# A helical minibinder against an actinomycete dihydrofolate reductase family protein

The binder covered a largely hydrophobic cleft in the target, a dihydrofolate reductase family protein from Actinomycetes, with strands for a floor and helices and loops for walls. Its second helix ran into the cleft while its first lay across the rim. Every structure and binding outcome here was computed, not measured.

Target sequence: MSTNRFRYNTATTLDGYLADVHNSLDWLFVQTFDEAGPMSMNAFLADIGAIVMGSTTYRWLLEHEISADSPWPYTQPCFVFTHRDLEPVADTVHIVAGTPADLRERIVAAAGDRDIWVVGGGDLAAQFAAADMLDEVTVSIAPVTLGAGAPLFPRPFDLELTEIARNGDFACLRYRVVGPRKPADSAGETA

Starting binder, the first lead: NQEELFEEFNKQYDKFKKKYKKVKKKAKKNKDDDDYEDLKYELKQLKGMLKMMRLMAALFFPN

A model of the two together, with the target as the first chain:
């Protein structure tokens, strides 16, 4: 069994929302998060040997990250899952088609002895999870509750806490994914 | 309202990028200035937030 972990990195309010009921992310823009601090994106990327993302995520990065002064942000091999005819922006970017399982061997080989970052989007991350290719979730929790809104995690899972740290305004947590959570109604229910 | 979310998010992201570039240029010009350590701290915060916002963009996309 491979020692590489497929890892998802997220941020949320304390009560588990990405955006409020008005589709606002104002809660995020007032926080502090230190690149040099624990469980920062810089610290996370140091453990990552390969990256996977979907086409919308890839195109957003092209539109918002690439300029004369700002090249493609990732040095790791990057697999862009799409059936679209997209051009790789760098030699390390691989435009691929198929399922996560179809590409598993190639992704793991590219990662070497390091981990794989499943960037997103959410449907792609769910496909990786359904293929048993999501081993860890990192959550950076802002000191805000929204009460309602767009939820962070689309499917029920059991998790095991493996690490915690503070970074700026965020409580940062690392979880091992134990497996899918069975609905309570399916256990002991009589038809 | 998903279009409004992406528009406001992208506007804020571009605002942070512009501020990062301004502070970076200022720090580069003023390496011997008394303010240099404050500028370095600000750069770390802006870069941390930019990377967090980039991560958040991916969370909203289906792919």
């Amino acid at each position: 069994m491979s020692t590489n972990r497929f890892r998802y990195n997220t941020a949320t309010t304390l009560d588990g929302y990405l955006a409020d009921v008005h589709n606002s992310l104002d809660w995020l823009f007032v926080q502090t998060f230190d690149e040099a601090g624990p469980m920062s994106m810089n610290a996370f990327l140091a453990d990552i040997g390969a990256i996977v993302m979907g086409s919308t995520t890839y195109r957003w990065l092209l539109e918002h990250e690439i300029s004369a002064d700002s090249p493609w942000p990732y040095t790791q091999p990057c697999f862009v899952f799409t059936h679209r005819d997209l051009e790789p922006v760098a030699d390390t970017v691989h435009i691929v088609a198929g399922t996560p399982a179809d590409l598993r061997e190639r992704i793991v080989a590219a990662a070497g002895d390091r981990d794989i970052w499943v960037v997103g989007g959410g449907d792609l991350a769910a496909q990786f999870a359904a293929a048993d290719m999501l081993d860890e979730v990192t959550v950076s929790i802002a000191p805000v509750t929204l009460g309602a809104g767009a939820p962070l995690f689309p499917r029920p899972f059991d998790l095991e806490l493996t690490e915690i740290a503070r970074n700026g305004d965020f409580a940062c947590l690392r979880y091992r994914v134990v497996g899918p959570r069975k609905p309570a109604d399916s256990a002991g229910e009589t038809a | 309202n998903q279009e409004e979310l992406f528009e406001e998010f992208n506007k804020q992201y571009d605002k942070f990028k512009k501020k990062y570039k301004k502070v970076k240029k200022k720090a580069k010009k003023n390496k011997d200035d008394d303010d240099y350590e404050d500028l370095k701290y600000e750069l770390k915060q802006l870069k941390g937030m930019l990377k967090m916002m980039r991560l958040m963009a991916a969370l909203f996309f289906p792919n």

## The rim and the cleft

Trial 1 combined F9->Y, R54->K and L55->I, and the predicted interaction suffered badly. In the current lead, F9 lay against target L25, F29 and W60, R54 formed a salt bridge with target E65, and L55 rested on target N9, T10 and M41. Conservative as the mutations looked, the variant had no reliable pose, so none could be singled out.

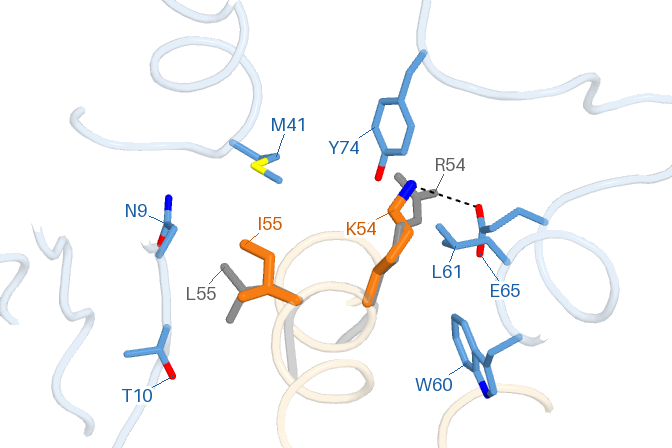
R54->K and L55->I near target N9, M41 and E65, with old side chains gray, new ones orange and target residues blue. Only one of the repeated predictions is pictured each time, with dashes for its possible hydrogen bonds; the text follows the consensus of the predictions, so the two can differ.

In trial 2, with K17->Y and M49->K, the binder's hold was predicted to loosen. Y17 traded a hydrogen bond to the target's H64 backbone for packing on I66. K49 bonded to the target's F29 and Q31 backbone but gave up methionine's contact with L28, perhaps a poor exchange beside a greasy wall.

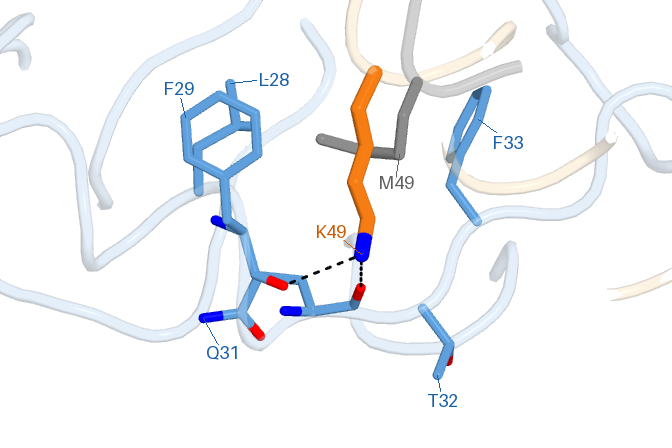
M49->K beside target L28, F29 and Q31.

Given F9->M and A57->L in trial 3, the model expected greatly diminished binding. No dependable pose emerged. Both original binder residues touched target W60, and losing the aromatic ring at position 9 may have weakened that patch.

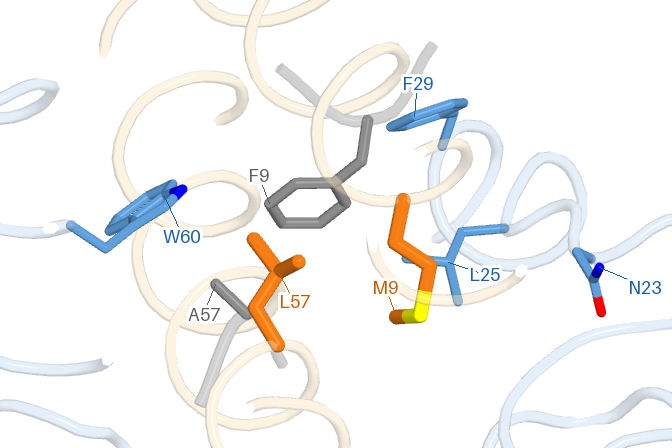
F9->M and A57->L with target L25, F29 and W60.

For G48->N with M56->D, trial 4, the predicted outlook was strongly negative, and the binder could not be placed with confidence. G48 had only grazed the target, whereas M56 sat among its A11, L18, W27 and L28. Burying a carboxylate there seemed the likelier problem.

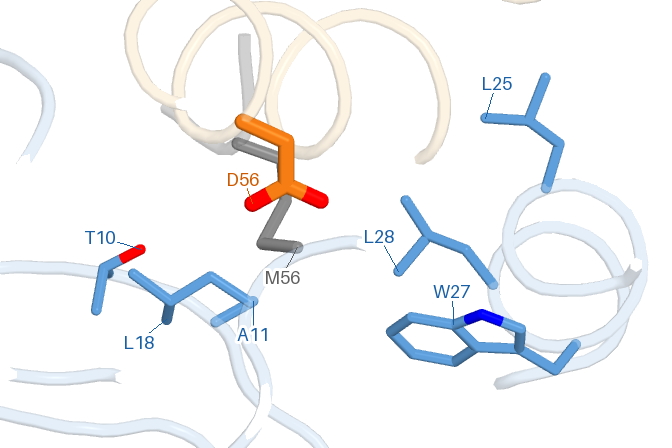
M56->D among target A11, L18, W27 and L28.

## Around target W60 and E65

Trial 5 paired Y13->N with R54->Y, and the computed affinity trailed the current lead's by a wide margin. Y13 had packed on target W60 and H64, and both original residues had made polar contacts with target E65. Disturbing the two together might explain why no convincing complex formed.

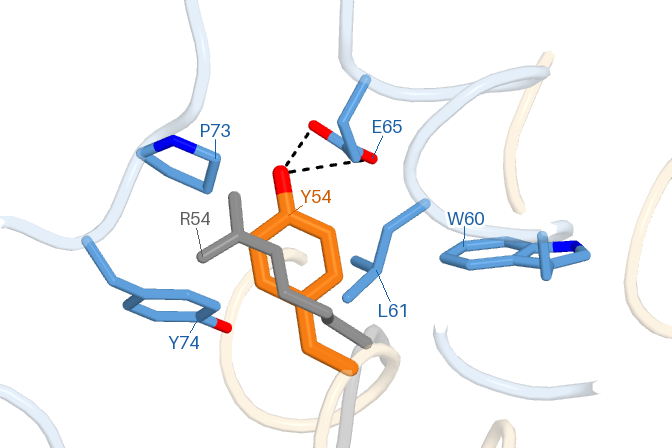
R54->Y near target L61, E65 and P73.

Trial 6, with R54->M, L55->S and F61->T, left predicted binding about as it was. M54 lost the salt bridge but packed on target L61, E65, P73 and Y74, while binder K17 picked up a bridge to E65. S55 touched target M41 and W117, and T61 hydrogen-bonded to target T57. Evidently none of the three original side chains was indispensable.

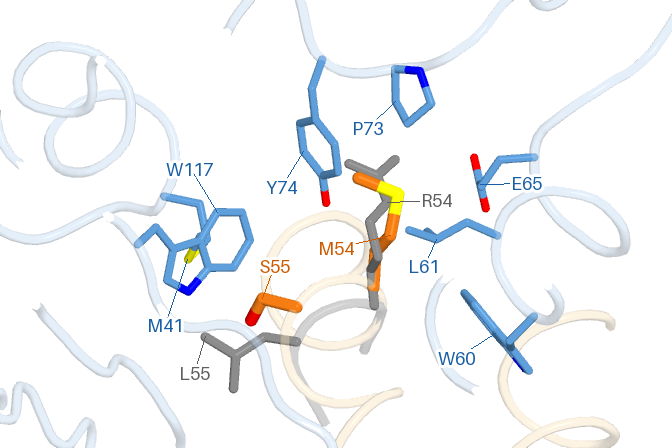
R54->M and L55->S with target M41, L61, E65 and W117.

## The binder's tail and the target's glycine-rich loop

Trial 7 introduced K47->W and P62->F, and the modelled interaction suffered. W47 lay against target E35 just as the lysine had. F62 reached target G122 and P154, but the backbone hydrogen bonds from this position to target D123 and L124 disappeared, suggesting that the bulky ring had displaced the tail.

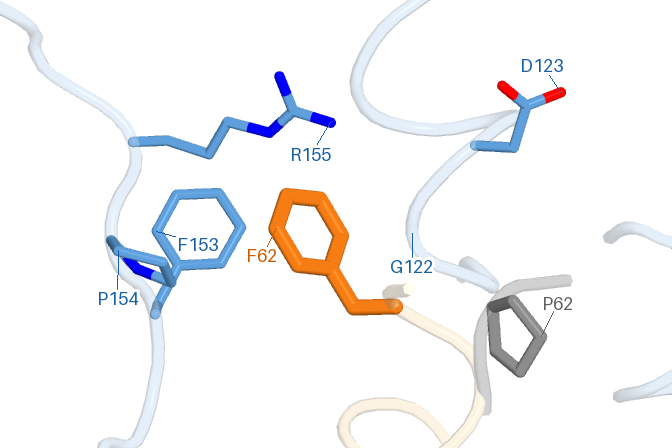
P62->F near target G122, D123 and P154.

With M49->L and F61->I in trial 8, the binder's grip was predicted to hold. L49 shifted onto target F33 and F170 while still touching Q31. I61 kept the packing on target T56, T57 and W60, though the backbone bond to G122 went. Hydrophobic replacements seemed adequate at both sites.

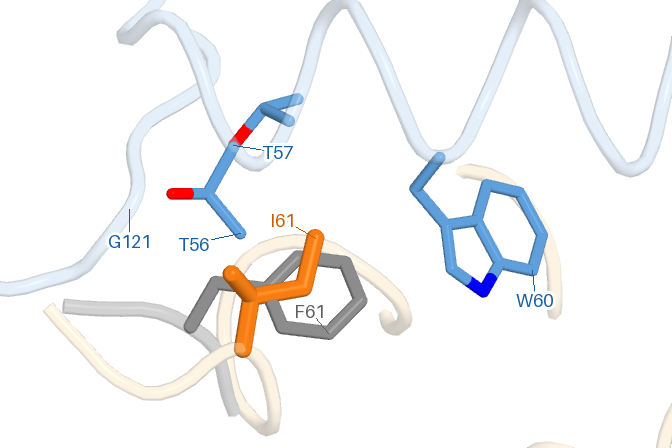
F61->I against target T56, T57 and W60.

Given G48->E, A58->S and F61->M in trial 9, the model expected improved binding. The S58 hydroxyl added a hydrogen bond to the target's V119 backbone, which alanine's methyl could not offer, and M61 kept the packing on target T56, T57 and W60. E48 sat beside target E35, a like-charge pairing that hardly explained a gain. The credit could not be divided, and all three were carried forward in the new lead.

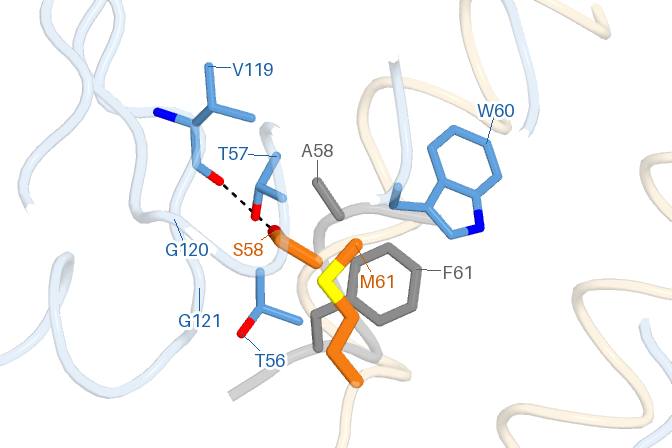
F61->M and A58->S with target T56, W60, V119 and G120.

## The polar rim and the F29 wall

For Y13->F with D14->E, trial 10, the predicted outlook was sharply negative. F13 still packed on target W60 and H64 but, lacking a hydroxyl, lost the hydrogen bond to E65. E14 kept aspartate's bond to target H64. Binder L5 and Q12 also lost contacts, so the first helix may have shifted.

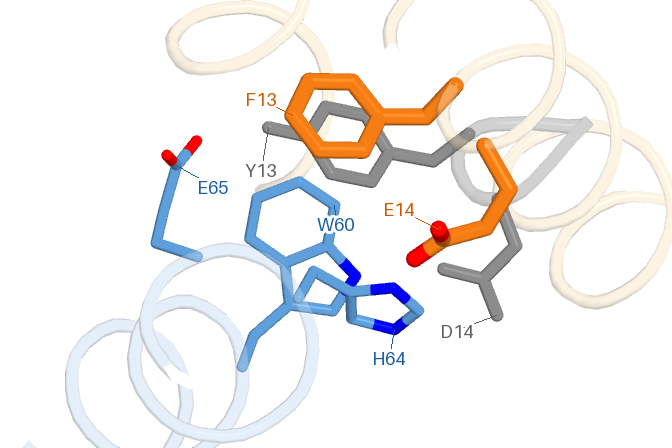
Y13->F and D14->E facing target W60, H64 and E65.

Trial 11 combined E8->L, E48->K and R54->Q, and the computed affinity fell far short of the current lead's. The original residues had touched target N23, E35 and E65, respectively. Lysine might have seemed a natural partner for E35, but with no trustworthy pose the contacts could not explain the result.

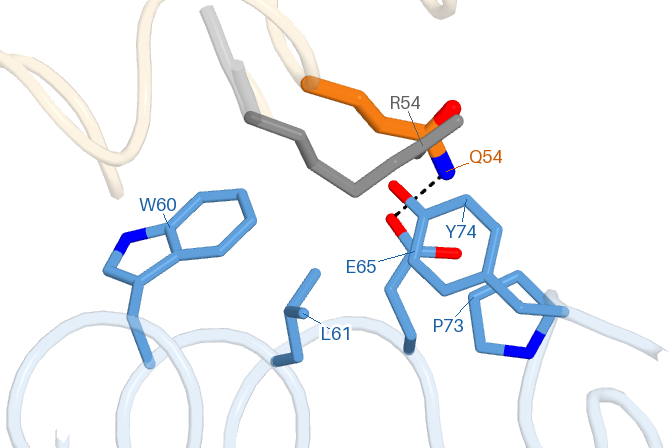
R54->Q near target L61, E65 and P73.

In trial 12, D14->V and M53->R greatly weakened predicted binding and left no credible pose. Valine could not keep the hydrogen bond to target H64, and arginine brought a charge to where methionine had lain on target F29. Either could have been costly.

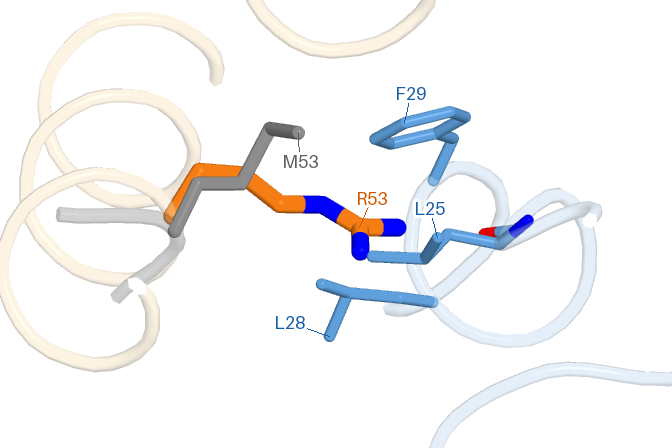
M53->R, laid onto the earlier design's pose, near target L25, L28 and F29.

## The floor of the cleft

Trial 13 made Y41->V and S58->N, and the modelled interaction was essentially unaffected. Y41 had only brushed target T32, and valine made no lasting contact. N58 kept the bond to the target's V119 backbone and added one to Y8, so a slightly larger polar residue apparently fitted too.

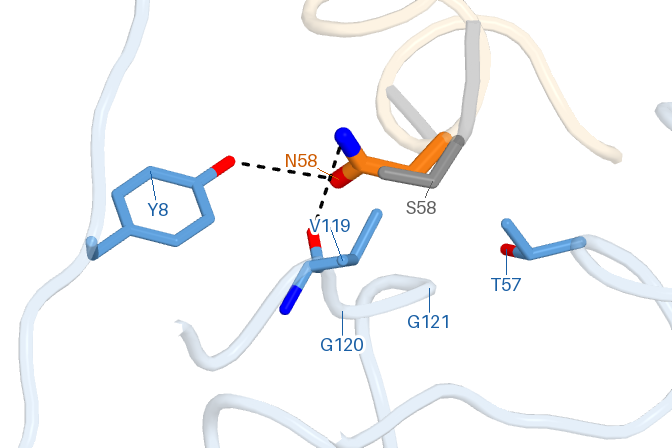
S58->N with target Y8, V119 and G120.

With M52->G and L55->K in trial 14, the hold was predicted to loosen drastically, and no reliable pose remained. M52 had filled a pocket formed by target A11, L28, F33 and F170. Glycine would empty it and soften the helix, while lysine would push a charge toward target M41 and W117.

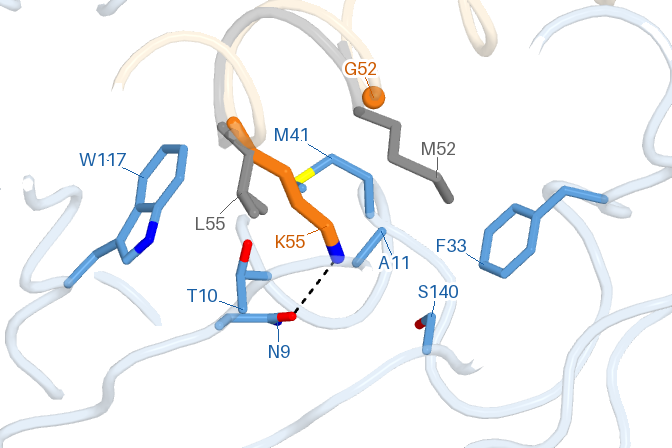
L55->K and M52->G among target A11, F33, M41 and W117.

Given R54->I and L55->G in trial 15, the model expected roughly unaltered binding. I54 packed on target L61 and E65 without a salt bridge, and G55 scarcely reached the floor. New contacts from binder E48, K51 and S58 may have compensated. As in trial 6, a hydrophobic residue at 54 was tolerated alongside a small one at 55.

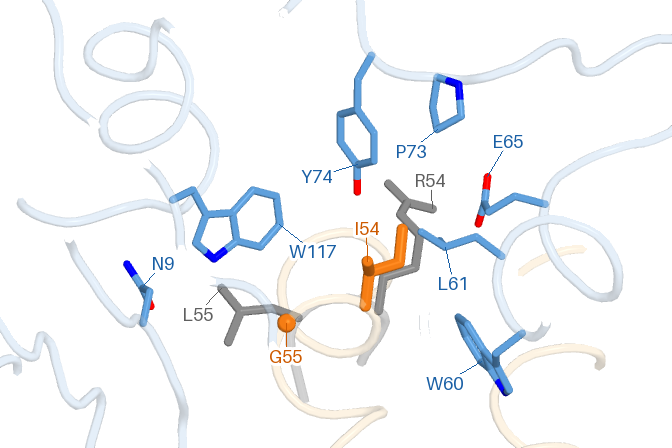
R54->I and L55->G with target N9, L61, E65 and W117.

## The walls and the inner pocket

For N10->S with Q45->H, trial 16, the predicted outlook was positive. S10 kept the hydrogen bond to target W60 but no longer touched H64. H45 bonded to the target's backbone at F29 and Q31, where glutamine had used F33. Binder K17 and K21 also gained polar contacts with target S70 and D69, perhaps reflecting a better-seated first helix. Both mutations joined the current lead, their separate contributions unknown.

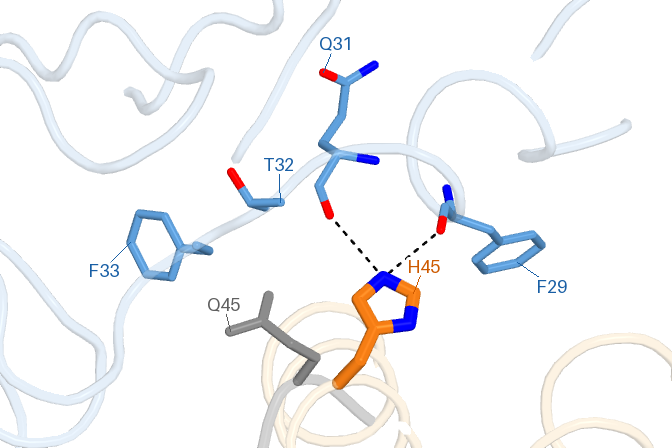
Q45->H beside target F29, Q31 and F33.

Trial 17 paired A57->L with L59->D, and the computed affinity about equalled the current lead's, which stayed in place. L57 extended its packing from target W60 to T57 and L61. D59 lost target L152 but hydrogen-bonded to Y8 and T10, which may have offset the cost of burying it. Leucine thus fitted at 57, pointing suspicion in trial 3 toward F9->M.

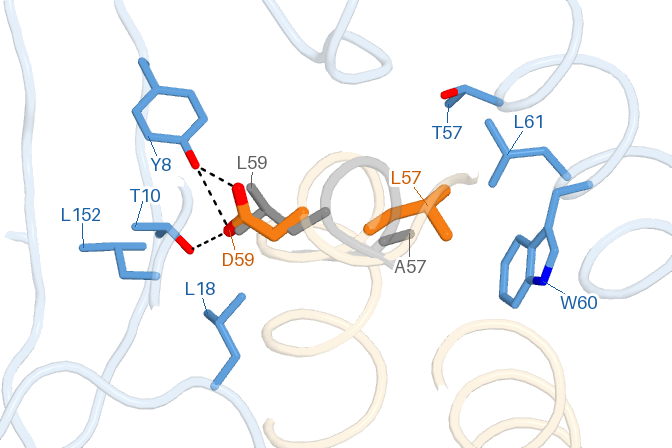
L59->D and A57->L with target Y8, T10, W60 and L61.

## What the target wants

The best design came from trial 16 and carried N10->S, Q45->H, G48->E, A58->S and F61->M. It had a confidently modelled interface and was predicted to bind far better than the start.

Final binder: NQEELFEEFSKQYDKFKKKYKKVKKKAKKNKDDDDYEDLKYELKHLKEMLKMMRLMASLFMPN

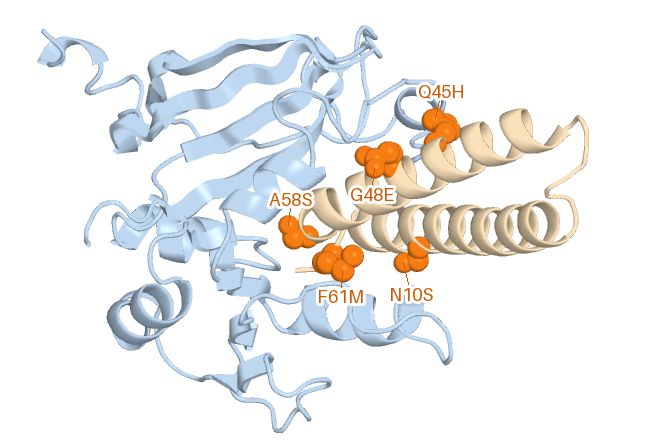
The whole final complex, with the target pale blue, the binder pale orange and the side chains that differ from the start as orange spheres.

The predictions favored a hydrophobic face on the second helix: binder M52 and M56 in the pocket around target A11, M49 and M53 along the L28 and F29 wall, and F60 against L18 and L25. On the first helix they favored keeping F9 and Y13 against target W60, with Y13 bonded to E65 and D14 to H64. Every variant altering those three fared much worse, though always with other mutations present.

Gains in predicted binding came with hydrogen bonds to the target's backbone from binder S58 and H45, accompanied by S10, E48 and M61. Position 61 accepted several smaller side chains, and 57 accepted leucine. Position 54 took arginine, or methionine or isoleucine when 55 was small, and 59 took aspartate where polar partners were within reach.

As far as these combined mutations could show, the predictions argued against charges at binder positions 49, 53, 55 and 56, emptying the pocket at 52, and a bulky ring at 62.